Researcher: Which surface of the transcription antitermination protein NusB does this nanobody cover?

The target sequence: MRKVGIKSRRKARQLALEVAYRLDLLSEEVNSTCQDVLSREECDNMCREFLTVIITSLEQHIDKIDELIKDSLVNWDFDRLSYIERAIMRIAVAELLGAADVPYKVTLSEAVELAKTYSTPSAAAFINGILDNIVEKLGIKKE

The starting nanobody: DVQLQASGGGSVQAGGSLRLSCVASQNISSFVVLGWYRQVPGSQRERVALIIFGRIHYAGSVEGRFTISRDNAKNSIYLQMNNLKPEDSAVYYCRADNEGDYWGQGTQVTVSS

Modelled complex:
């Protein structure tokens, strides 16, 4: 992946996290929330394109995404996840399902970095374990 | 758990000003959502002013009259309310989220004609 595309896609993931979080915690309407983040100066054309891929995938597959997360939890209730942890996992799985051109290791690494930024190192390790299990369940080639 | 204590409400004539305060029991610098809602009896709580991922959002009805701010050193958020109108009368609640969704107990604002 080219360095320019990396920065734009990283910004898109940050904004997708904000969207997923606002839809969940704040019960916002998806179209207005998306218009807000898509209009931002820091979101260039590549950012808008990738953000749209993630959010479209999230909307299209939300039931499957939540089921995959729930099935991968061990001794944890899905509703007990913090809003930020759930949002990170949701957008990461949406990316796995909707952005076939992105290597899964990139998707997981970026989710871990979001967790380090917005949550804790222990949350980052937890999220990585869940997402790695989901990658296996989806049959995504690990080499 | 985060505890939130709202204060600063009271009665004021239309056109007047009030400043609400909300003090958190812990550091607020990392909070993803901070802000104010209000509720009149029989209605749902409505957004007034929120800081969401560091960006300020105002309800259209208060934009230009209300200013939200934060003081991380005092673990506090504030709502400066200018040019108050009778329709601003409500119980005002502060809200915060980081690892849980927390609400203050509310402070009554009454604006008389």
């Amino acid at each position: 992946m080219r360095k320019v595309g990396i920065k734009s896609r990283r910004k898109a993931r940050q904004l997708a996290l904000e969207v997923a979080y606002r839809l969940d915690l704040l019960s916002e309407e998806v179209n207005s929330t998306c218009q807000d983040v898509l209009s931002r100066e820091e979101c260039d054309n590549m950012c808008r394109e990738f953000l749209t891929v993630i959010i479209t995938s999230l909307e299209q597959h939300i039931d499957k995404i939540d089921e995959l997360i729930k099935d991968s939890l061990v001794n944890w209730d899905f509703d007990r996840l913090s809003y930020i942890e759930r949002a990170i996992m949701r957008i990461a799985v949406a990316e796995l399902l909707g952005a076939a051109d992105v290597p899964y290791k990139v998707t997981l690494s970026e989710a871990v970095e979001l967790a380090k930024t917005y949550s804790t190192p222990s949350a980052a390790a937890f999220i990585n374990g869940i997402l790695d299990n989901i990658v296996e369940k989806l049959g995504i080639k690990k080499e | 758990d985060v505890q939130l204590q709202a204060s600063g409400g009271g009665s004021v004539q239309a056109g007047g000003s009030l400043r609400l305060s909300c003090v958190a029991s812990q550091n607020i610098s990392s909070f993803v959502v901070l802000g104010w809602y209000r509720q009149v009896p029989g209605s749902q709580r409505e957004r007034v002013a929120l800081i969401i991922f560091g960006r300020i959002h105002y309800a259209g009805s208060v934009e230009g009259r209300f200013t939200i701010s934060r003081d991380n050193a005092k673990n506090s958020i504030y709502l400066q309310m200018n040019n108050l109108k009778p329709e601003d009368s409500a119980v005002y609640y502060c809200r915060a989220d980081n690892e849980g969704d927390y609400w203050g107990q509310g402070t009554q604002v009454t604006v008389s004609s």

Modeller: A mostly helical patch, where the target's Y21, L25, L26 and I84 lie among charged residues such as E18, R22, E28 and R40. All structures and binding outcomes here are computational predictions, not measurements. Numbering runs sequentially along each chain, with no antibody scheme. Each trial is compared with the reference, the best design up to that point.

Researcher: The first change is D101F in the binder's CDR3, where the aspartate rests against target L25. What happens?

Modeller: It is expected to hurt, so the starting design remains the reference. The phenylalanine also meets L25, but binder D97 loses its hydrogen bond to target Y21, and binder R55 switches its salt bridge from target E42 to E18. A greasier partner for L25 apparently doesn't repay that disturbance.

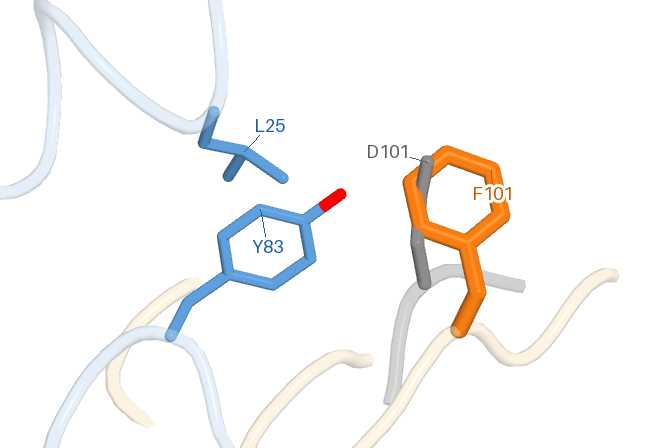
D101F beside target L25 and Y83, with the old side chain gray, the new one orange and target residues blue. These views use one predicted model apiece and draw its polar contacts as dashes; only those that persist from model to model count as bonds in the text.

Researcher: In CDR2, binder F53 lies against target E18, Y21, I84 and Y118. What about F53A?

Modeller: The variant is far less likely to bind, by the model, and is dropped. It has no reliable placement on the target. A methyl group presumably cannot fill the space the ring occupies, which suggests that this position anchors the binder.

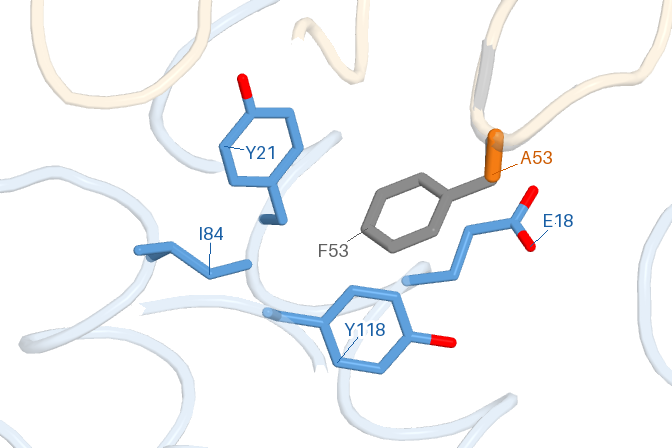
F53A, laid onto the earlier design's pose, with target E18, Y21, I84 and Y118.

Researcher: Binder R55, also in CDR2, forms a salt bridge with target E42 and lies against the similarly charged R40. How does R55Y fare?

Modeller: The predicted effect is positive, and this becomes the reference. The tyrosine lies against target R22 and D36 and hydrogen-bonds to E28. Binder R47 gives up its salt bridge to E28, but it and binder H57 gain contact with target L26. The likely benefit is a ring with a polar tip that suits this charged surface without repelling R40.

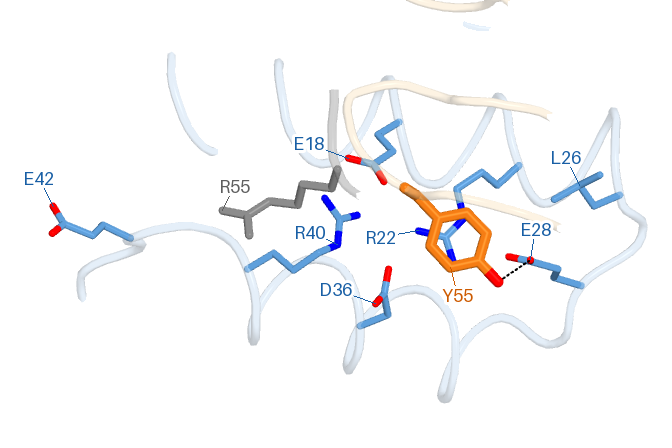
R55Y among target E18, R22, L26, E28, D36, R40 and E42.

Researcher: Binder D97 in CDR3 touches target Y21 and hydrogen-bonds to it. What does D97S do?

Modeller: It is expected to hurt badly and is not kept. Serine makes no lasting contact with the target, and binder I52 loses target R22, although binder V32 picks up Y21 and I84. Serine may be too short to reach Y21 or to hold the loop as aspartate does.

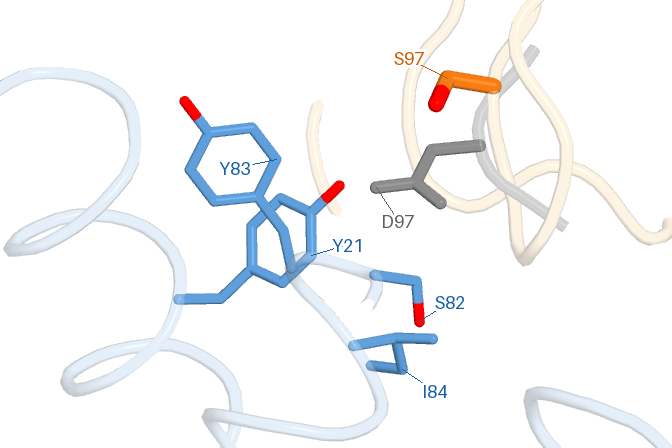
D97S near target Y21, S82, Y83 and I84.

Researcher: What if binder Y55, with its contacts to target R22, D36 and E28, is changed by Y55S?

Modeller: The predicted effect is strongly negative, so tyrosine stays. Serine only grazes target R40. Since it too lacks a positive charge, relief from repulsion is probably not enough: the tyrosine's own contacts seem to matter.

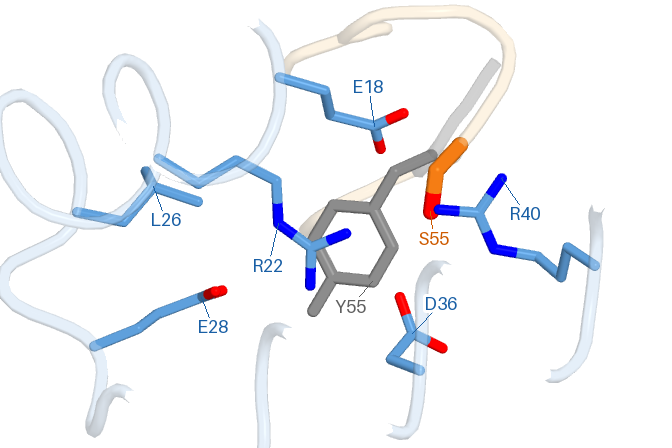
Y55S with target E18, R22, L26, E28, D36 and R40.

Researcher: Next door, binder G54 just brushes target R40. How about G54L?

Modeller: By the model, that design is less likely to bind, and glycine is retained. Leucine reaches target E41, but binder F53 loses Y21 and I84, and binder R47 loses L26. A side chain here may push the neighbouring ring out of place.

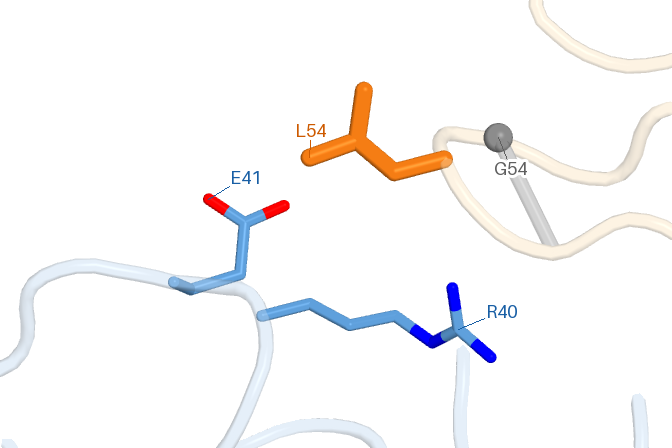
G54L beside target R40 and E41.

Researcher: In the reference, binder F53 touches target L17, E18, Y21, I84 and Y118. What is the outcome of F53W?

Modeller: The predicted effect is neutral, so the reference keeps phenylalanine. Tryptophan loses I84, holds the other contacts, and adds a hydrogen bond to Y118 and a backbone hydrogen bond with target R40. The gains and the loss may cancel.

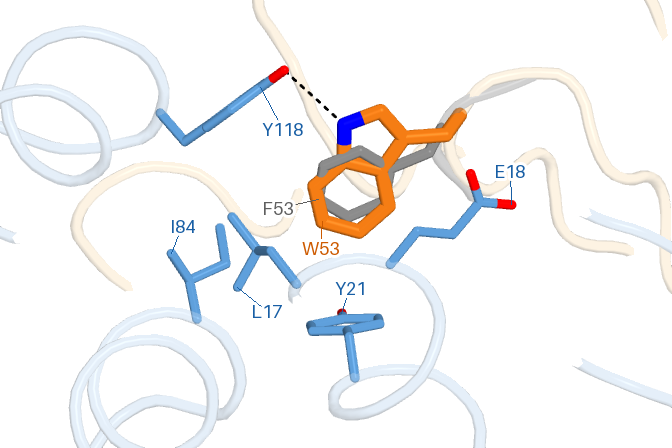
F53W with target L17, E18, Y21, I84 and Y118.

Researcher: In CDR1, binder V33 sits against target Y21. What follows from V33Y?

Modeller: This change is expected to hurt and is set aside. Tyrosine reaches both Y21 and target L25, and binder V32 also meets Y21, but binder H57 loses target L26. The bulkier group may shift the binder, though the contacts don't clearly explain the result.

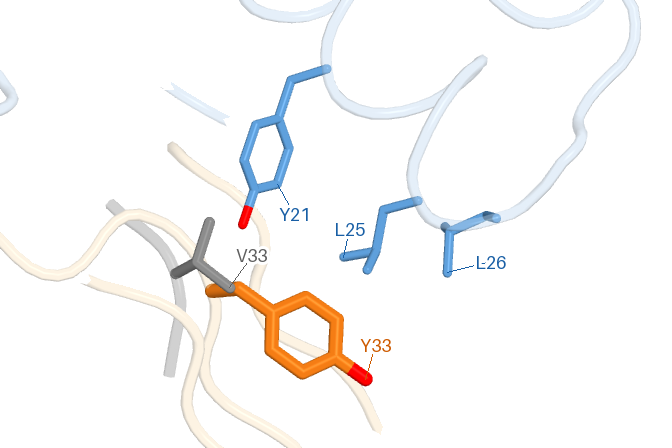
V33Y near target Y21, L25 and L26.

Researcher: Binder E99 in CDR3 contacts target T120. What about E99P?

Modeller: The design is more likely to bind, by the model, and becomes the reference, carrying R55Y and E99P. Proline only skims target T117, Y118 and S119, while binder N98 gains target I84. Binder R47 loses L26, binder I52 loses R22, and binder D97 loses its hydrogen bond to Y21, so that bond is not essential in this arrangement. Proline restricts the backbone and may favor a better-fitting loop, but the contacts alone don't account for the gain.

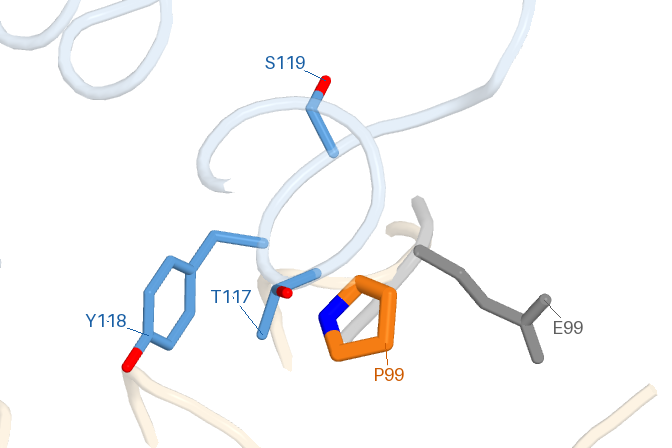
E99P, with the old binder laid onto the new pose, near target T117, Y118 and S119.

Researcher: Binder Y55 still meets target R22 and D36 and hydrogen-bonds to E28. How does Y55I compare?

Modeller: Its predicted effect is large and negative, and it is discarded. Isoleucine touches target R40 instead, and binder R47 loses target L25. With serine also faring poorly, the site seems to need tyrosine's reach and hydroxyl together; neither a small polar group nor a branched hydrophobic one substitutes.

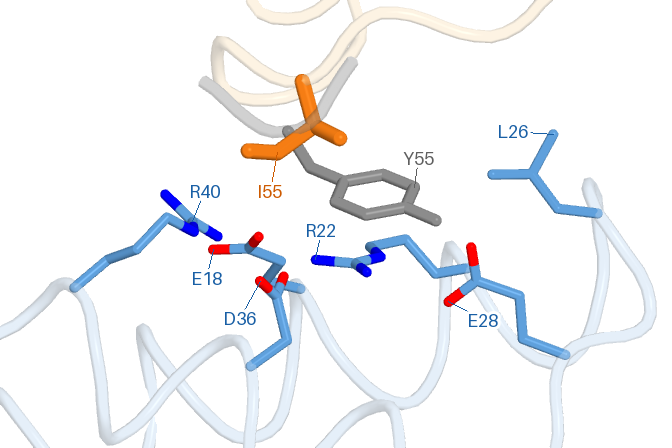
Y55I with target E18, R22, L26, E28, D36 and R40.

Researcher: Binder F53 now touches target L17, E18, Y21 and Y118, with a backbone hydrogen bond to R40. What does F53W do in this reference?

Modeller: Here it is expected to help, and it is carried forward. Tryptophan keeps the same partners, while binder I52 regains target R22 and binder P99 settles against Y118. The earlier F53W trial lacked E99P, so the reshaped interface may suit the larger ring better. Phenylalanine here also has no I84 contact to lose.

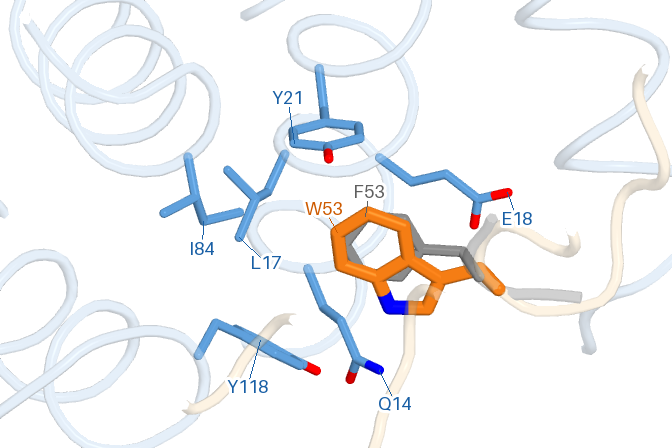
F53W with target Q14, L17, E18, Y21, I84 and Y118.

Researcher: Binder N98 in CDR3 hydrogen-bonds to target Y21 and lies against I84 and Y118. What about N98Q?

Modeller: The model makes this variant less likely to bind, so asparagine stays. Glutamine keeps only I84; binder P99 also loses Y118, and binder R47 loses L25. The extra methylene probably carries the amide past its hydrogen-bonding position.

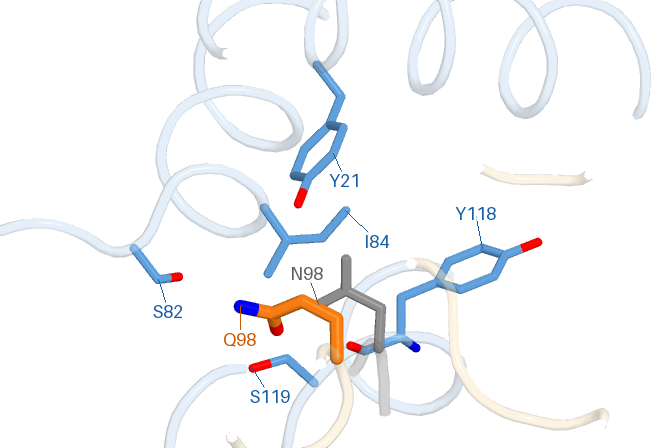
N98Q with target Y21, S82, I84, Y118 and S119.

Researcher: Binder G54 still lightly touches target R40. What happens with G54W?

Modeller: The change is expected to hurt severely and is dropped. Tryptophan only grazes target E18, R40 and E41. Binder W53 loses its backbone hydrogen bond to R40, binder I52 loses R22, and binder P99 loses Y118. As with leucine, the neighbours suffer, suggesting that the loop needs glycine's small size or backbone freedom.

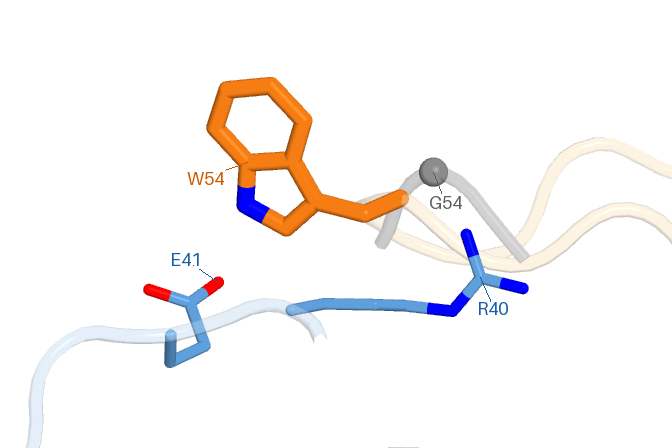
G54W beside target R40 and E41.

Researcher: Binder W53 meets target L17, E18, Y21 and Y118, and its backbone bonds to R40. How does W53Y fare?

Modeller: Binding is much less likely, by the model, and tryptophan stays. Tyrosine keeps E18, Y118 and the backbone bond but loses L17 and Y21, and binder R47 loses L25. Since phenylalanine does reach L17 and Y21, the trouble may be the hydroxyl, poorly accommodated in this partly hydrophobic site.

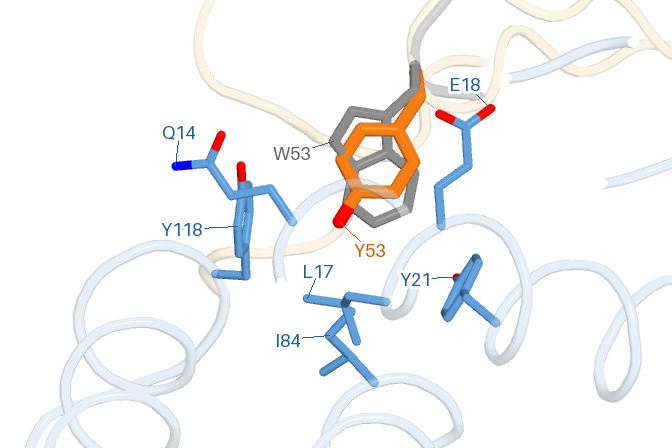
W53Y with target Q14, L17, E18, Y21, I84 and Y118.

Researcher: Binder H57 in CDR2 rests against target L26. What about H57W?

Modeller: It is expected to make little difference, so histidine is retained. Tryptophan also rests against L26, and its extra surface apparently finds nothing more to use.

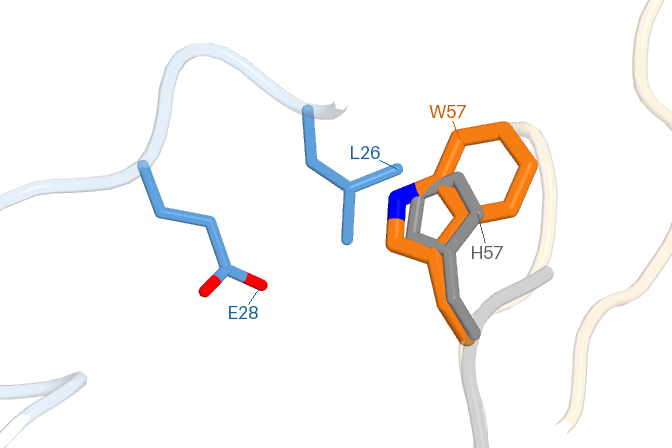
H57W near target L26 and E28.

Researcher: Which design is best overall?

Modeller: The one with F53W, R55Y and E99P. By the model, it is far more likely to bind than the start, and its interface is predicted with confidence.

Its sequence: DVQLQASGGGSVQAGGSLRLSCVASQNISSFVVLGWYRQVPGSQRERVALIIWGYIHYAGSVEGRFTISRDNAKNSIYLQMNNLKPEDSAVYYCRADNPGDYWGQGTQVTVSS

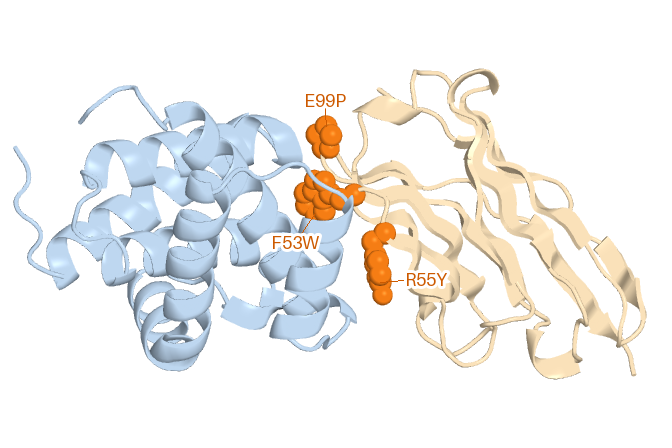
The whole final complex, with the target pale blue, the binder pale orange and side chains that differ from the start as orange spheres.

Researcher: So what does this target want from a binder?

Modeller: The predictions favor a large, mostly nonpolar ring at binder position 53, against target L17, E18, Y21 and Y118, with tryptophan preferred once P99 is present. They favor tyrosine at 55, spanning target R22, D36 and E28, and glycine at 54 between the two rings. In CDR3 they favor aspartate at 97, proline at 99, and asparagine at 98 to hydrogen-bond with target Y21 and meet I84 and Y118. Binder V32, V33, R47, I52 and H57 complete the interface along target Y118, Y21, R22, L25 and L26, with 57 also tolerating tryptophan.

They disfavor alanine or tyrosine at 53, bulk at 54, serine, isoleucine or the original arginine at 55, serine at 97, a longer amide at 98, and the aromatic replacements tried at 33 and 101.